Mutating a nanobody against an excisionase

The target is an excisionase from Pseudomonadota: MPTAGTPREFISTAQAAKQLGLSLGAVQQMVESGKLVAWKTAGGHRRIRQDSVDALLAQAQPSRTRGPRNAGEETDRFRVMVVEDDELLRHVYREALERWALPLDVRIFEHGLDALMAVGRQPPDLLITDLRMNGVNGFEMIRRLRDNPATLDIAIVVVSSLSAEEIEAEGGLPPDVVAYGKPVPFRELHGYVQALISLVRRQRVMASDIRADN

The binder starts as this nanobody, with both chains numbered sequentially: QVQLQESGGGLVQAGGSLTLSCAVSGLTVSELSFGWFRQAPGKEREFVAAILRDGGKRYYTDSVKGRFTISRDNAKNTVFLQMNSLKPEDTAVYYCAATNVNTRRSGSGKGKSNYWGQGTQVTVSS

All structures and binding effects described here come from computation rather than measurement.

The first variant is F34I/L52Y/R104Y/S113P, and predicted affinity falls. In CDR2, Y52 keeps the leucine's contacts with target V92 and F186 and extends to L89, P183 and V184. In CDR3, Y104 leans on target L162 but gives up the arginine's hydrogen bond to the S161 backbone. That loss may matter, since the other two positions stay peripheral.

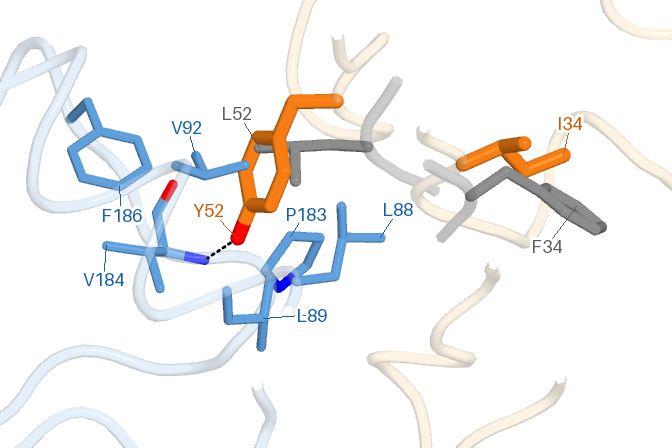
L52Y and F34I near target L88, V92 and F186, with old side chains gray, new ones orange and target residues blue. Dashes in these pictures mark polar contacts in a single prediction; only those that persist from model to model count as bonds in the text.

With F34A/G35F/R104S, predicted affinity falls steeply. F35 in CDR1 presses against target L88 and V92, S104 has no lasting partner, and the nanobody shifts, parting its F37 from target E87 and its Y59 from target R99. A ring may be too bulky where glycine sat.

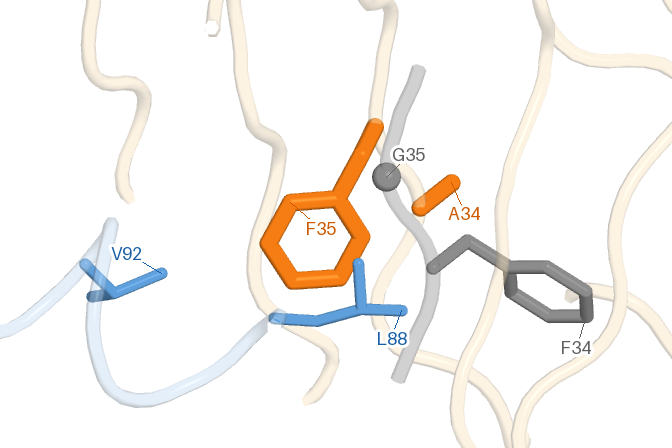
G35F and F34A beside target L88 and V92.

S33K/T99S brings a large fall in predicted affinity. K33 in CDR1 forms a salt bridge with target D86. In CDR3, S99 retains the threonine's hydrogen bond to D86 but loses its close fit against D86 and L89, suggesting that the missing methyl group is useful.

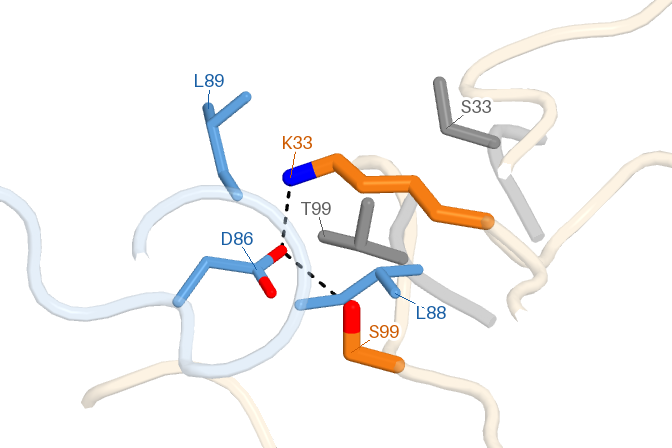
T99S and S33K with target D86, L88 and L89.

Predicted affinity also falls sharply for D54P/Y59F/R105I/S106I. Without its hydroxyl, F59 in CDR2 still covers target V92, E95 and A96 but no longer reaches R99 or F186, a plausible cost. P54 stays against target P183, while the CDR3 isoleucines lose faint contacts around target E166.

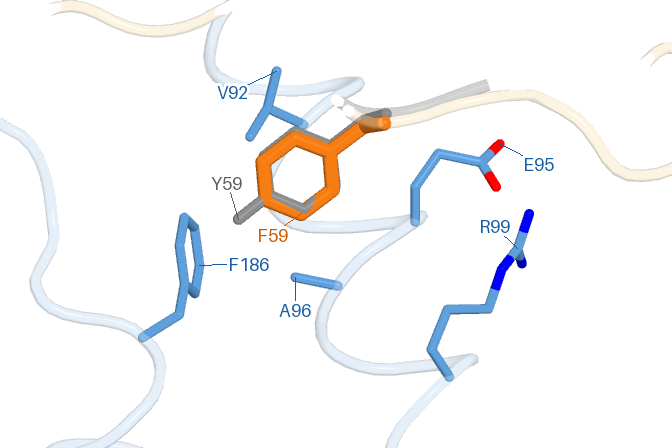
Y59F with target V92, E95, A96, R99 and F186.

Next comes R53A/R58T/R105G, for which predicted affinity rises. All three arginines only grazed the target, R53 near K182 and R58 near R99. Now T58 hydrogen-bonds through its backbone to target R99, A53 is out of contact, and G105 brushes target S161 and L162. Removing positive charge near basic target residues may help. This variant becomes the baseline.

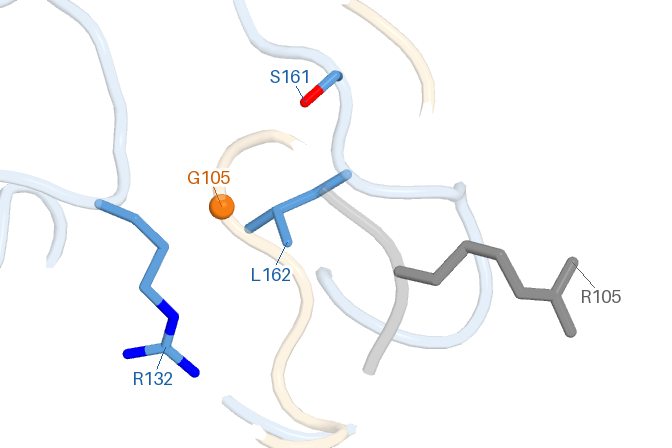
R105G near target R132, S161 and L162, with the old binder overlaid on the new pose.

T99Y/G107F makes predicted affinity fall a long way. The nanobody adopts a different pose, with Y99 against target L89, P183 and V184 and the threonine's hydrogen bond to D86 gone. F107 meets target P185, replacing a backbone hydrogen bond to E166. Either ring could be forcing the rearrangement.

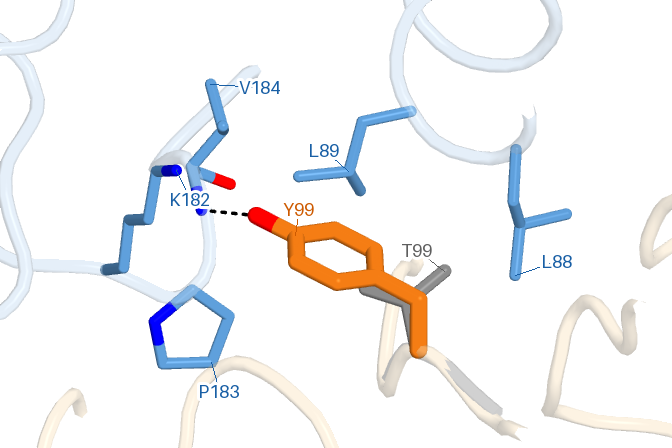
T99Y near target L89, P183 and V184, with the old binder overlaid on the new pose.

For S33N/G35D/G105D, predicted affinity falls heavily, and the complex cannot be modelled with confidence. Binder positions 33 and 35 had lain near target L88, and 105 near L162. Carboxylates beside leucines could be costly, but there are no reliable new contacts to check this against.

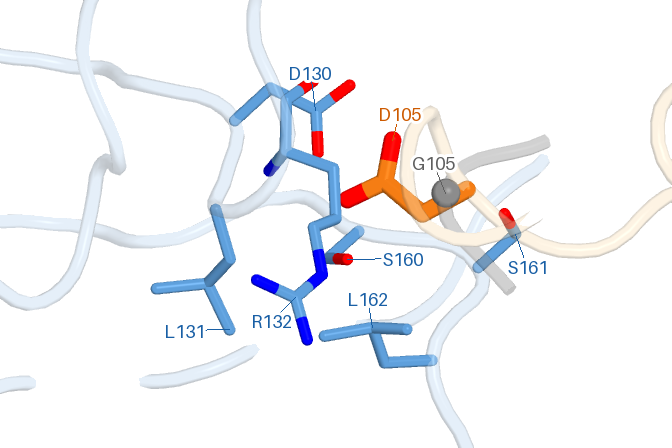
G105D near target D130, S161 and L162, with the variant overlaid on the earlier design's pose.

R104D/S106L/N114I gives another steep fall in predicted affinity. In the current baseline, R104 forms a salt bridge with target D130, which an aspartate cannot do. D104 and L106 find no stable partners, I114 settles against target D86 and L89, and the pose shifts, separating framework F47 from target L88. Every variant replacing R104 has fared worse, though always with other mutations present.

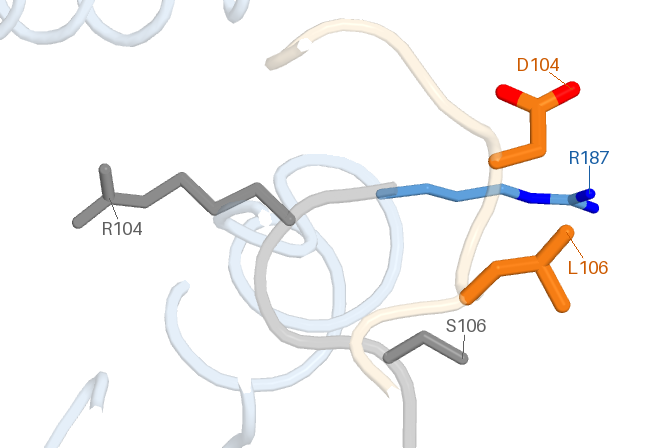
R104D and S106L with target R187, the old binder overlaid on the new pose.

With S33T/F34M in CDR1, predicted affinity rises. T33 rests against target L88, which serine only skimmed, while M34 is as marginal there as the phenylalanine was. The added methyl group plausibly suits the leucine better than the lysine or asparagine tried earlier. Both mutations join the baseline.

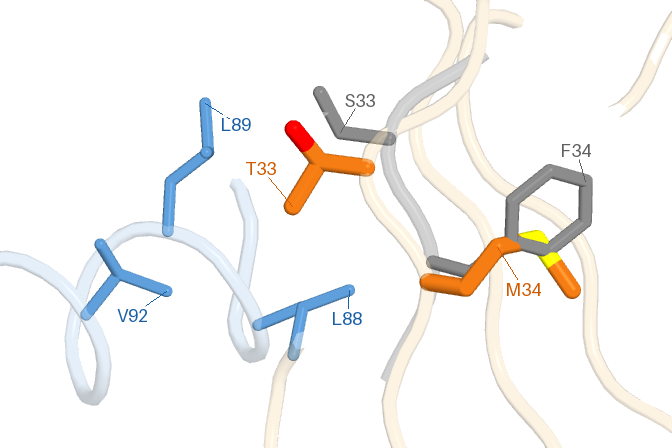
S33T and F34M with target L88, L89 and V92.

A98W/G109D in CDR3 causes predicted affinity to fall. Despite its size, W98 only grazes target D86 and L88, and D109 loses the glycine's faint contact with target R132. The pose moves and binder D54 and V101 both leave target P183, which may explain the decline.

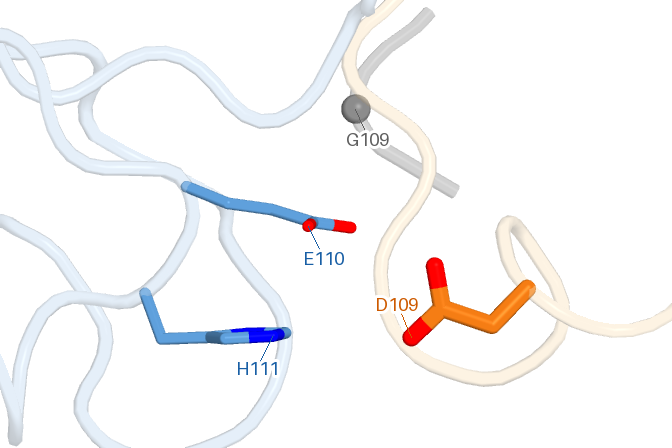
G109D with target E110 and H111, the old binder overlaid on the new pose.

Predicted affinity falls with D54Y/S108D/N114Y as well. Y54 lies against target P183 as the aspartate did, and position 108 remains unengaged. Y114 trades a hydrogen bond to target D86 for packing, while binder L52 loses target F186. That lost hydrophobic contact is one possible cause.

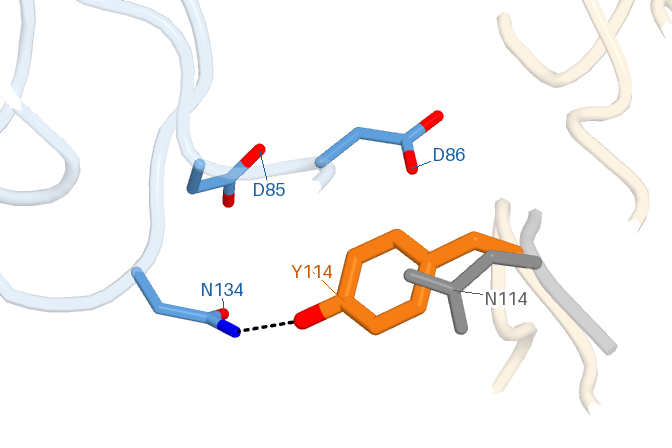
N114Y near target D85, D86 and N134.

G55D/V101P/T103A/N114L yields a rise in predicted affinity. P101 in CDR3 fits against both K182 and P183 of the target, where valine met only P183, and binder A53 takes over from D54 at P183. L114 packs against target D86, so the asparagine's hydrogen bond appears dispensable. D55 and A103 make no sustained contact. All four enter the baseline, their individual contributions unresolved.

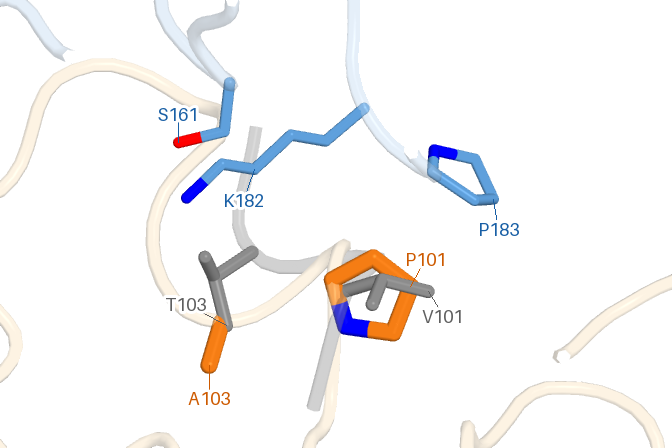
V101P and T103A with target S161, K182 and P183.

For Y59N/S106L, predicted affinity falls. N59 hydrogen-bonds to target R99 and still meets E95, but abandons V92 and A96. Position 106 is out of contact before and after, so the likelier cause is losing the ring that spanned this target helix.

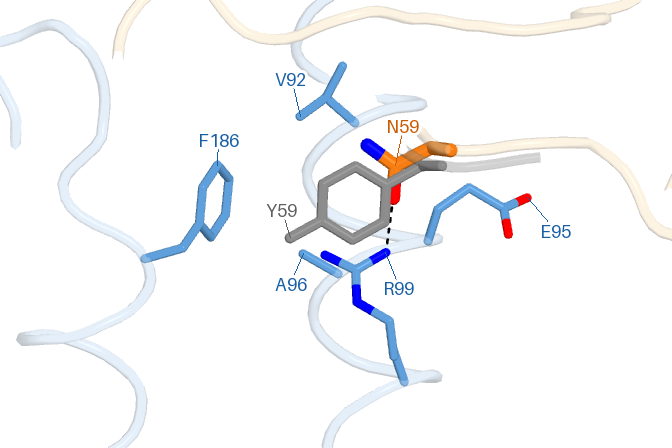
Y59N with target V92, E95, A96 and R99.

K57Y/P101S leaves predicted affinity about level. In CDR2, Y57 replaces a like-charge approach to target R99 with a hydrogen bond and packing. S101 hydrogen-bonds to target D86 and, through the backbone, to K182, but the proline's packing goes and binder A53 leaves target P183. Gains and losses may cancel, and the baseline stays.

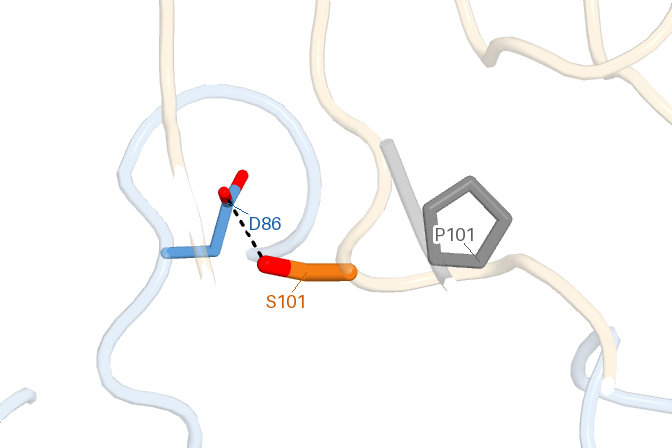
P101S beside target D86, with the old binder overlaid on the new pose.

Under T99G/S106E, predicted affinity falls sharply. G99 has no side chain to bond with target D86 or fit against L89, and E106 merely brushes target N134 and G135. The pose shifts, pulling binder P101 off target K182 and P183. Together with the serine and tyrosine variants, this suggests that threonine helps seat CDR3.

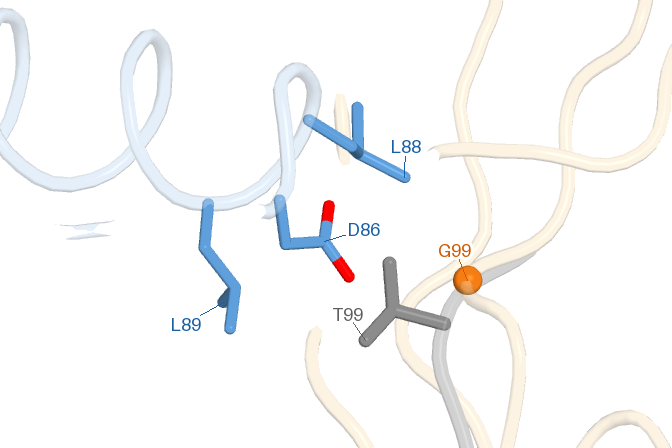
T99G with target D86, L88 and L89.

P101D/S106G/S108D produces essentially no change in predicted affinity and is not carried forward. D101 keeps contact with target P183 but not K182, and neither G106 nor D108 engages the target. Proline therefore seems not to be essential at binder position 101.

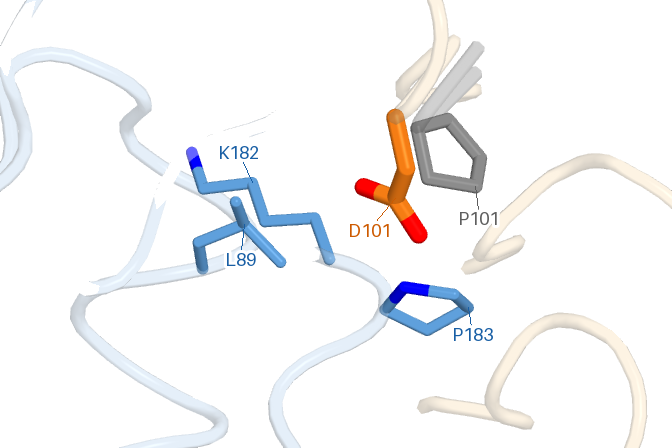
P101D with target L89, K182 and P183.

The best design overall carries S33T/F34M/R53A/G55D/R58T/V101P/T103A/R105G/N114L. Its predicted affinity is far above that of the starting nanobody, and its interface is modelled with confidence.

Its sequence is: QVQLQESGGGLVQAGGSLTLSCAVSGLTVSELTMGWFRQAPGKEREFVAAILADDGKTYYTDSVKGRFTISRDNAKNTVFLQMNSLKPEDTAVYYCAATNPNARGSGSGKGKSLYWGQGTQVTVSS

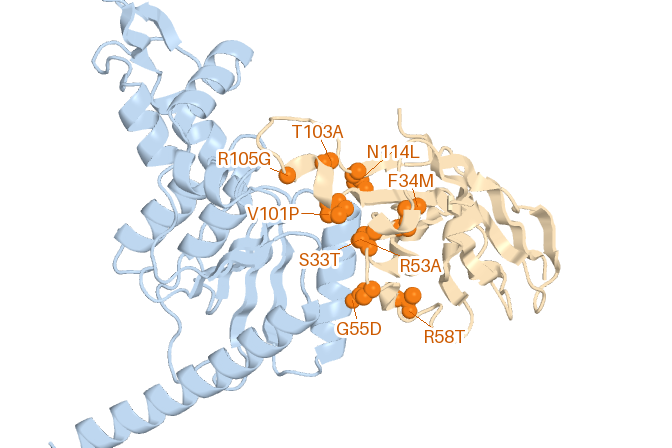
The whole final complex, with the target pale blue, the binder pale orange and side chains that differ from the start as orange spheres.

The predictions favor a binder that covers the target's helical face from E87 to R99 with mostly aromatic and nonpolar side chains. Framework F37, F47 and W116 lie over target E87, L88, H91 and E95, and framework R45 forms a salt bridge with E87, although none of these was varied. In CDR2, the preferred arrangement has L52 against target V92 and F186, tyrosine at 59 spanning V92 to R99, and the backbone at 58 bonded to R99.

Around target D86, L88 and L89, compact side chains are favored: threonine at binder 33, and especially at binder 99, where it offers both a hydroxyl and a methyl group. Binder A53 and P101 cover target P183, and L114 meets D86, with position 101 also appearing to tolerate serine or aspartate.

The predictions argue against replacing binder T99, Y59, G35 or R104, although R104 is not among the final design's main contacts, and against arginines that merely hover near basic target residues. Large aromatics at binder 35, 98 or 99 came with displaced poses and lower predicted affinity. Because every variant combined mutations, these preferences remain inferences.